Engineer: This site on Immunity protein 50, from Burkholderiaceae, mixes greasy methionine, proline and valine side chains with arginines, aspartates and exposed backbone. How does a 63-residue minibinder cover the nonpolar parts while satisfying the polar ones?

The target, possibly one domain of the protein, is: MNKPEQTWGWELATQSDMLKRMLGTYTSFHDSAVRSFCMIRRRERREGVDGLPMSGMRTRDLVDVQLEVLHDRYGPPPAGRTHDYVVFLDCLDVRTAEIDINAMLEEATIMEMSLTKTEGGLLKLDLVPNVGLDIRLTCVQVVIRDLQPYVRPSS

The starting binder is: MFDKKDYTFIDTYDHPGIIEDTGEIVFVHAELWVHKKTGKQYNKLKKTEEQQKNPKLKFPHQN

Computed backbone of the complex, before any changes:
Amino acid sequence: MNKPEQTWGWELATQSDMLKRMLGTYTSFHDSAVRSFCMIRRRERREGVDGLPMSGMRTRDLVDVQLEVLHDRYGPPPAGRTHDYVVFLDCLDVRTAEIDINAMLEEATIMEMSLTKTEGGLLKLDLVPNVGLDIRLTCVQVVIRDLQPYVRPSS
Amino acid sequence: MFDKKDYTFIDTYDHPGIIEDTGEIVFVHAELWVHKKTGKQYNKLKKTEEQQKNPKLKFPHQN
Repeated sequence: MNKPEQTWGWELATQSDMLKRMLGTYTSFHDSAVRSFCMIRRRERREGVDGLPMSGMRTRDLVDVQLEVLHDRYGPPPAGRTHDYVVFLDCLDVRTAEIDINAMLEEATIMEMSLTKTEGGLLKLDLVPNVGLDIRLTCVQVVIRDLQPYVRPSS
Repeated sequence: MFDKKDYTFIDTYDHPGIIEDTGEIVFVHAELWVHKKTGKQYNKLKKTEEQQKNPKLKFPHQN
């Protein structure tokens, strides 16, 4: 009898299979470190109804949040994977955001990070810290953009 | 830019790529190298002939 796999909602993310195939499972990101946090304003250009560029101003500003998370793996790596990974995660078109930085700015580690779907069809990202960065935001789309191998510095 | 004499080979792994028009995730064999002086990482993709010929196969963080 098989139990359902705990996912912390990551199946809701675009390209989420990248997490499962690279890390071996969906993860809470427990004890992972936030390497980078970035808010980016971008302007979205709209095409015309026939797919051709419009000369008129039909643009809007969007805000994205980008995270780089150094994943802390507890078990052996999956086959074909030999290193820790930095996960590149994009929250596109943020609609609400509560973001708090605690006094321990040298460290930002995660107790649990998860996704849920709101009644309005938005995604809610919830980053509960061990220490440091605390995030609760809603956005249109969350994308697992890439994973890059990380080699720990040697002395 | 990549010169083997300046880098140390670390290991191999499968690097994720994306087919632009479908969103399909395709893994490409890769080598991880680290610059001897700076510590900068370099991901050397070892694409097959079919992968080299596919203009839709993209890598978000490749150079």

Analyst: It sets three strands and a loop against the target's helical, strand and loop surfaces. Every structure and binding outcome here comes from computation, not measurement.

Engineer: Does I18V confer improved recognition of the target in the model?

Analyst: No, predicted recognition is about the same. Binder I18, in the first strand, rests against target Q15 and M18, while the shorter valine reaches only Q15. That lost contact seems to matter little, and the starting design remains the current lead.

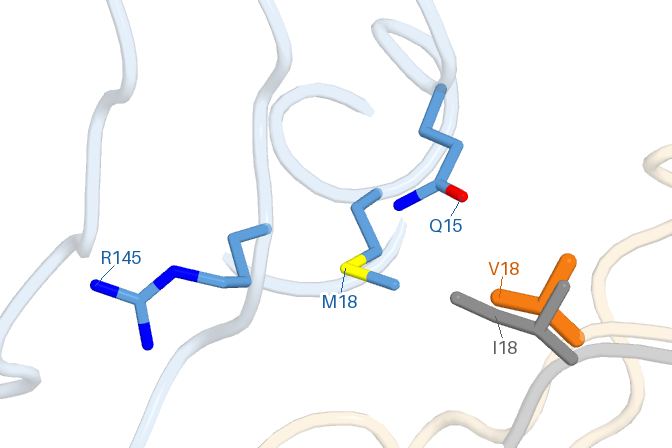
I18V beside target Q15, M18 and R145, with the old side chain gray, the new one orange and target residues blue. Only one of the repeated predictions is pictured each time, with dashes for its possible hydrogen bonds; a bond that most other predictions lack is treated as absent in the text.

Engineer: If the binder carried P60A, would its predicted binding get stronger?

Analyst: Yes, much stronger. Proline in this binder loop lies against target R145, and alanine touches both R145 and D146. Removing the proline ring may free the backbone to settle against that strand. P60A goes into the current lead.

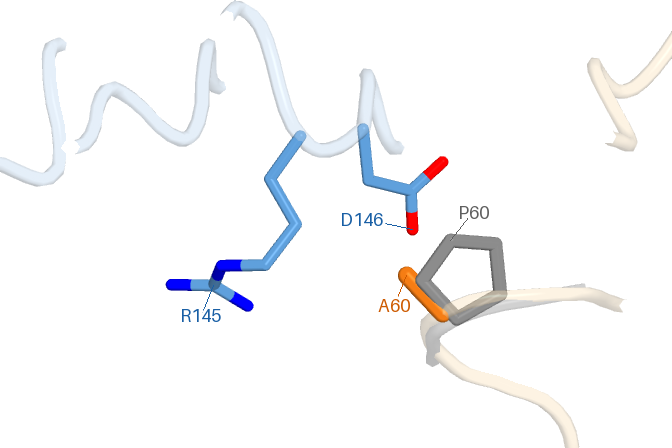
P60A with target R145 and D146.

Engineer: D14M: good idea or bad idea for modelled binding?

Analyst: Bad idea; predicted binding drops sharply. Binder D14, in the first strand, only grazes target M22. With methionine there is a backbone hydrogen bond to target Y85, but binder D11 loses its hydrogen bond to target T82, and binder I18 leaves target Q15 and M18. The swap appears to unsettle the strand on both sides.

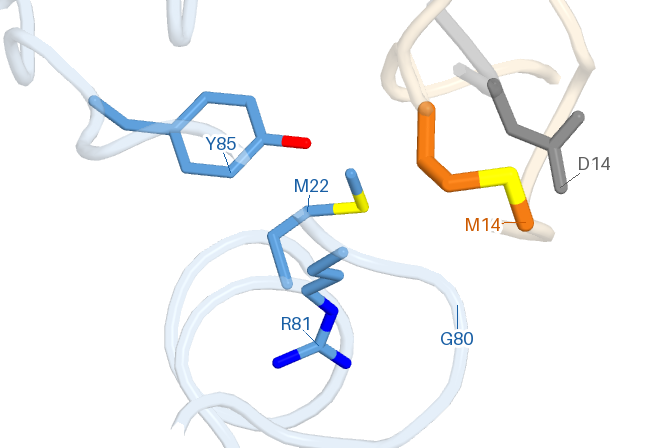
D14M near target M22, R81 and Y85.

Engineer: Does L32E improve predicted recognition?

Analyst: No, it worsens greatly, and the model cannot place the binder reliably. Binder L32, in the second strand, covers target P149 and V151. Burying a carboxylate against those nonpolar side chains would probably cost it water with little in return.

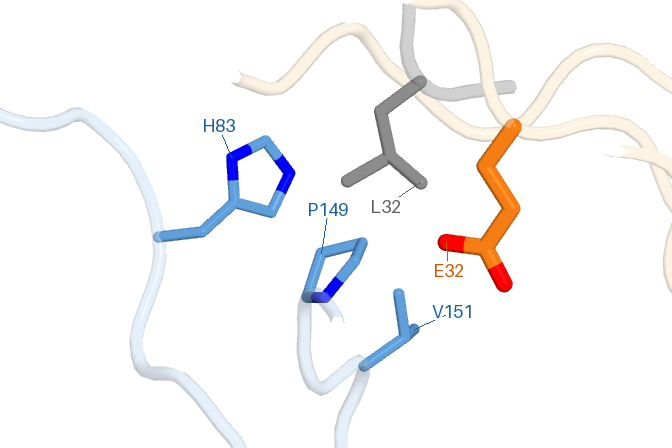
L32E with target H83, P149 and V151.

Engineer: With D11L, would binding be expected to strengthen?

Analyst: No, it is predicted to weaken. Binder D11 hydrogen-bonds to target T82 and leans on H83 in the same loop, and leucine keeps only the H83 contact. Binder I25 gains a backbone hydrogen bond to target R21, but binder L32 leaves target V151, and binder Q41 loses its bonds to the backbone of P149 and V151. A polar anchor seems useful here.

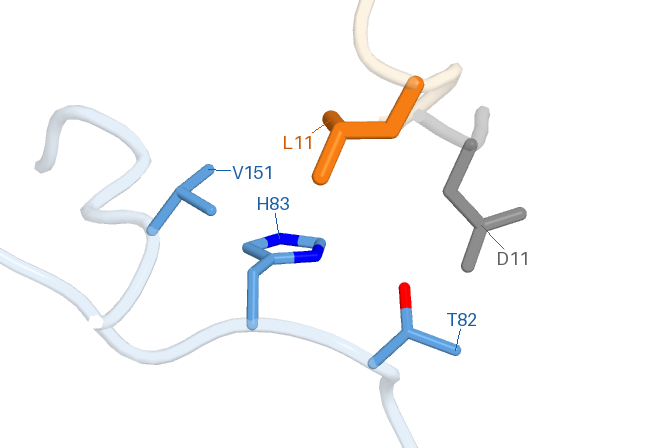
D11L with target T82, H83 and V151.

Engineer: Is Y13F a good or bad idea, going by the predictions?

Analyst: Good idea; predicted affinity rises a lot. Tyrosine in the binder's first strand sits on target P149, and phenylalanine adds H83. Nearby, binder D11 now nestles against target T82, and binder T12 hydrogen-bonds to target R81. Dropping the hydroxyl may let the strand lie closer to that loop. The current lead becomes P60A/Y13F.

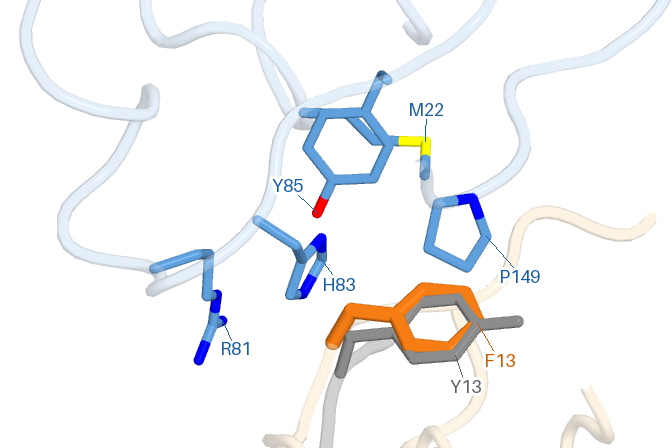
Y13F among target R81, H83, Y85 and P149.

Engineer: Does the model show better recognition with P16Q?

Analyst: No, predicted recognition is far worse, with no trustworthy bound arrangement. Binder P16, in the first strand, fits against M18 and M22 on the target helix. Glutamine presumably gives up both that compact nonpolar fit and proline's backbone restraint.

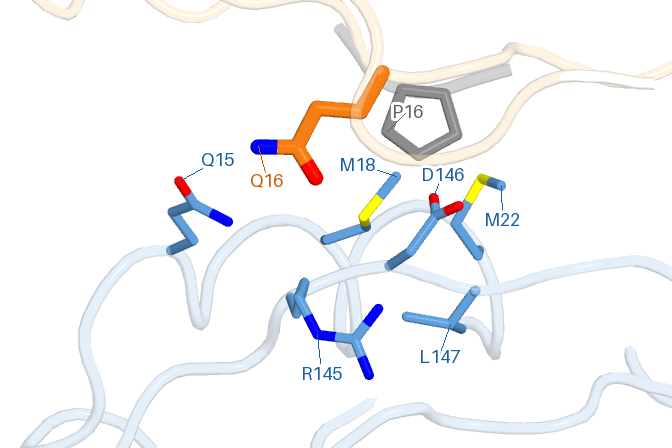
P16Q near target M18, M22 and L147.

Engineer: If the binder carried F13D, would modelled binding get stronger?

Analyst: No, it would weaken greatly, leaving the binder's placement uncertain. Binder F13 spans target H83 and P149. Aspartate is short and charged, so it probably cannot replace the broad face that either aromatic residue offers.

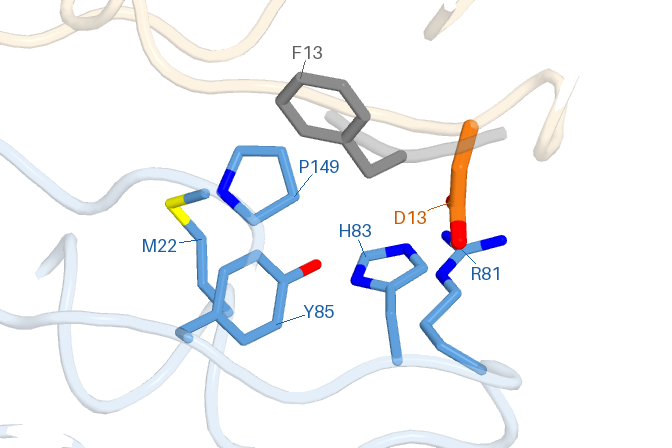
F13D, laid onto the earlier design's pose, with target H83, Y85 and P149.

Engineer: What about Q41R, good or bad for predicted binding?

Analyst: Bad; it falls steeply. Binder Q41, in the third strand, hydrogen-bonds to the backbone of target P149, and so does arginine. Elsewhere, binder D14 gains a salt bridge to target R81, and binder I25 a backbone hydrogen bond to target R21. But binder D11 loses its packing and backbone bond with target T82, and binder T12 lets go of R81. The longer side chain may shift the binder and loosen its hold on that loop.

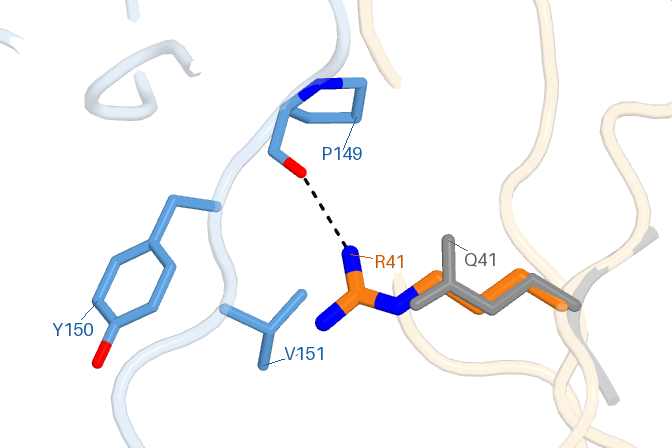
Q41R with target P149, Y150 and V151, the old binder laid onto the new pose.

Engineer: Does A60W confer better recognition in the prediction?

Analyst: No, predicted recognition is essentially unaffected. In the current lead, binder A60 touches target D146, while tryptophan touches R145 too. Since such different sizes do about equally well, the earlier gain probably comes from removing proline. Alanine stays.

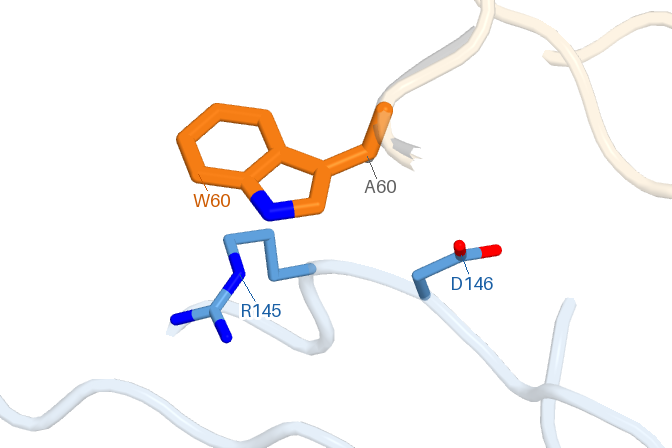
A60W with target R145 and D146.

Engineer: Would Q41W make computed binding stronger?

Analyst: No, much weaker. Tryptophan trades glutamine's hydrogen bond to the target P149 backbone for packing on V151. Binder D11 gains a hydrogen bond to target H83, but binder I10, T12 and L32 lose their contacts with target V151, R81 and H83, respectively. As with arginine, extra bulk seems to disturb the surrounding fit.

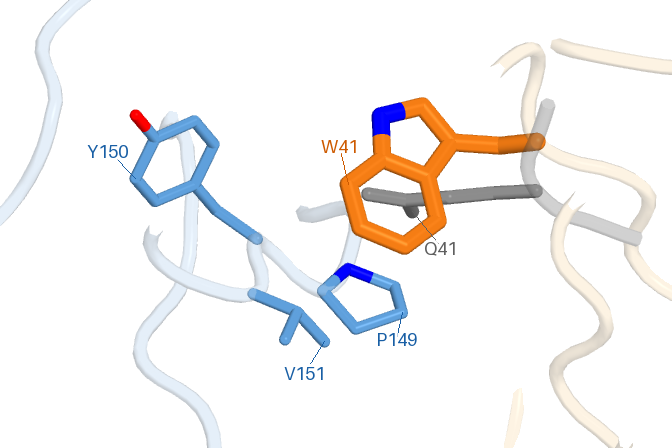
Q41W with target P149, Y150 and V151.

Engineer: D11E: good idea or bad, as modelled?

Analyst: Bad idea; predicted binding plunges, and no convincing complex emerges. In the current lead, binder D11 hydrogen-bonds to target T82, including its backbone, while tucked against T82 and H83. Glutamate keeps the charge but adds a methylene, which suggests that reach matters.

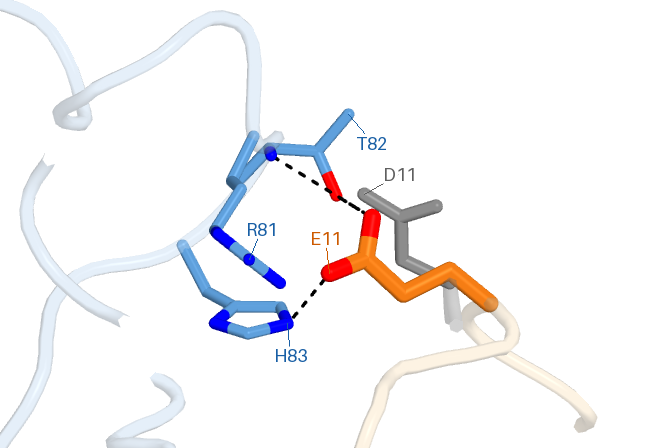
D11E with target R81, T82 and H83.

Engineer: Is D14R predicted to improve recognition?

Analyst: No, predicted recognition worsens badly, and the binder's position becomes unreliable. In the current lead, binder D14 forms a salt bridge with target R21. Arginine would put like charges together, with target R81 also nearby. Neutral methionine also does poorly, so the short acid itself seems valuable.

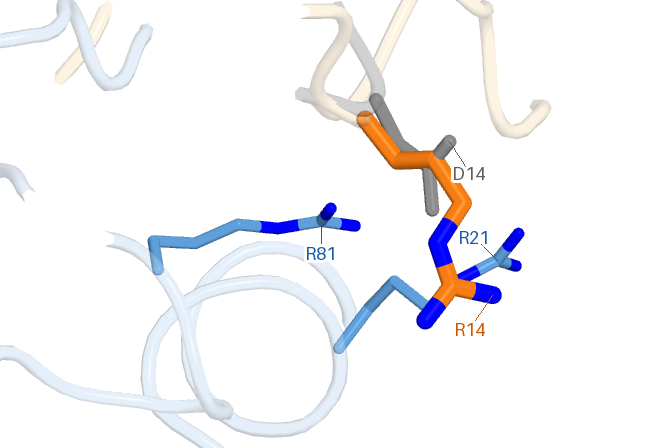
D14R, laid onto the earlier design's pose, with target R21 and R81.

Engineer: If the binder carried D11T, would predicted binding strengthen?

Analyst: No, it would weaken considerably. Threonine gives up aspartate's bonds to target T82 and only brushes H83. Binder I10, T12 and F13 also part from target V151, R81 and H83, respectively. Taken with leucine and glutamate, this suggests that the position needs aspartate's length and carboxylate together.

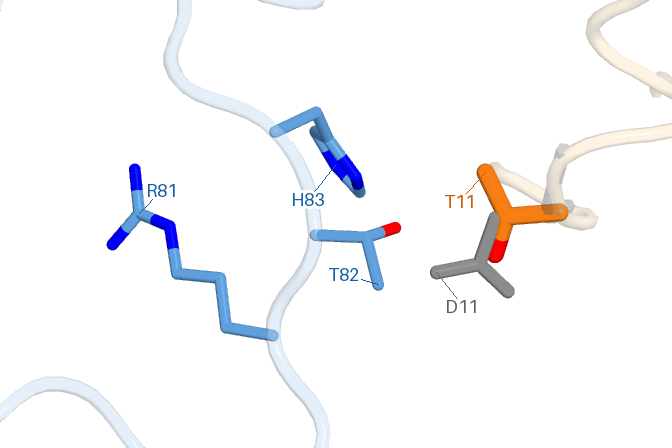
D11T with target R81, T82 and H83.

Engineer: And L32E, now on the P60A/Y13F lead: good or bad in the model?

Analyst: Bad; predicted binding again collapses, without a dependable placement. Binder L32 now touches target H83 as well as P149 and V151. A charge seems no more welcome on this patch than before.

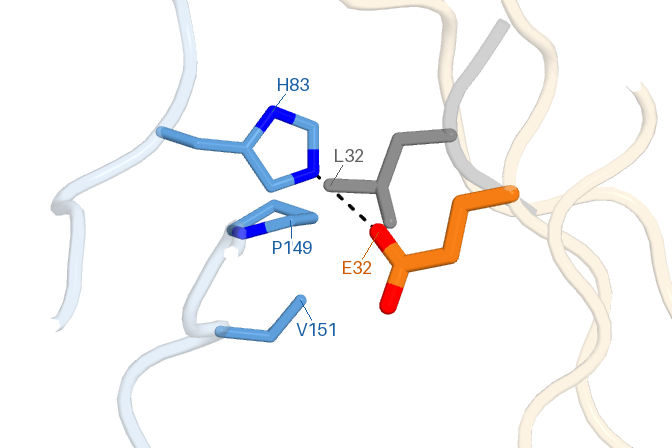
L32E in the later background, with target H83, P149 and V151.

Engineer: Does H15K confer improved recognition in the model?

Analyst: Yes, predicted recognition improves. Binder H15, in the first strand, hydrogen-bonds to target Q148, whereas lysine only skims target D146. Binder N43 also loses its hydrogen bond to Q148. Lysine might be drawn to the aspartate's charge, but the contacts do not explain the gain. H15K joins the current lead.

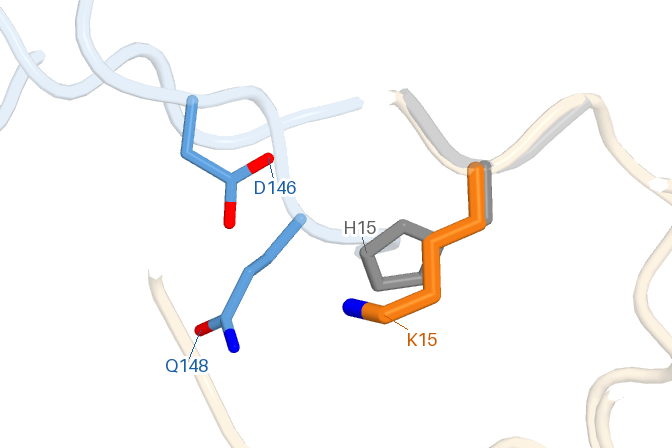
H15K with target D146 and Q148.

Engineer: Which design comes out best overall?

Analyst: The one carrying Y13F/H15K/P60A. It is predicted to bind far better than the starting design, and its interface is modelled with confidence.

Its sequence is: MFDKKDYTFIDTFDKPGIIEDTGEIVFVHAELWVHKKTGKQYNKLKKTEEQQKNPKLKFAHQN

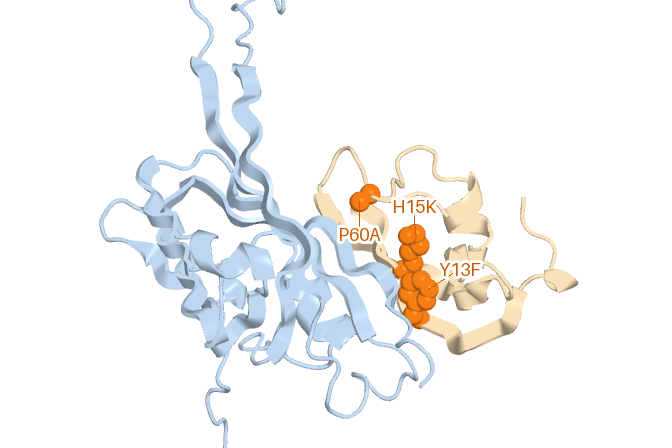
The final complex, with the target pale blue, the binder pale orange and side chains that differ from the start as orange spheres.

Engineer: So what does this target want from a binder?

Analyst: The predictions favor nonpolar cover in two places. Target P149 and V151 take binder F13 and L32, with I10 alongside. Target M18 and M22 take binder P16 and F27, with I18 and I25 beside M18, and valine is tolerated at 18.

Around that cover, they favor precisely sized polar groups: binder D11 at target T82, T12 at R81, D14 at R21, and Q41 at the backbone of P149 and V151. In the binder loop, H61 meets target F88, D146 and Q148, though no round tests it. Alanine or tryptophan suits binder position 60, and lysine is preferred to histidine at 15 for unclear reasons.

On these predictions, avoid acids at binder positions 13 and 32, glutamine at 16, larger side chains at 41, proline at 60, and replacing the aspartate at 11 or 14.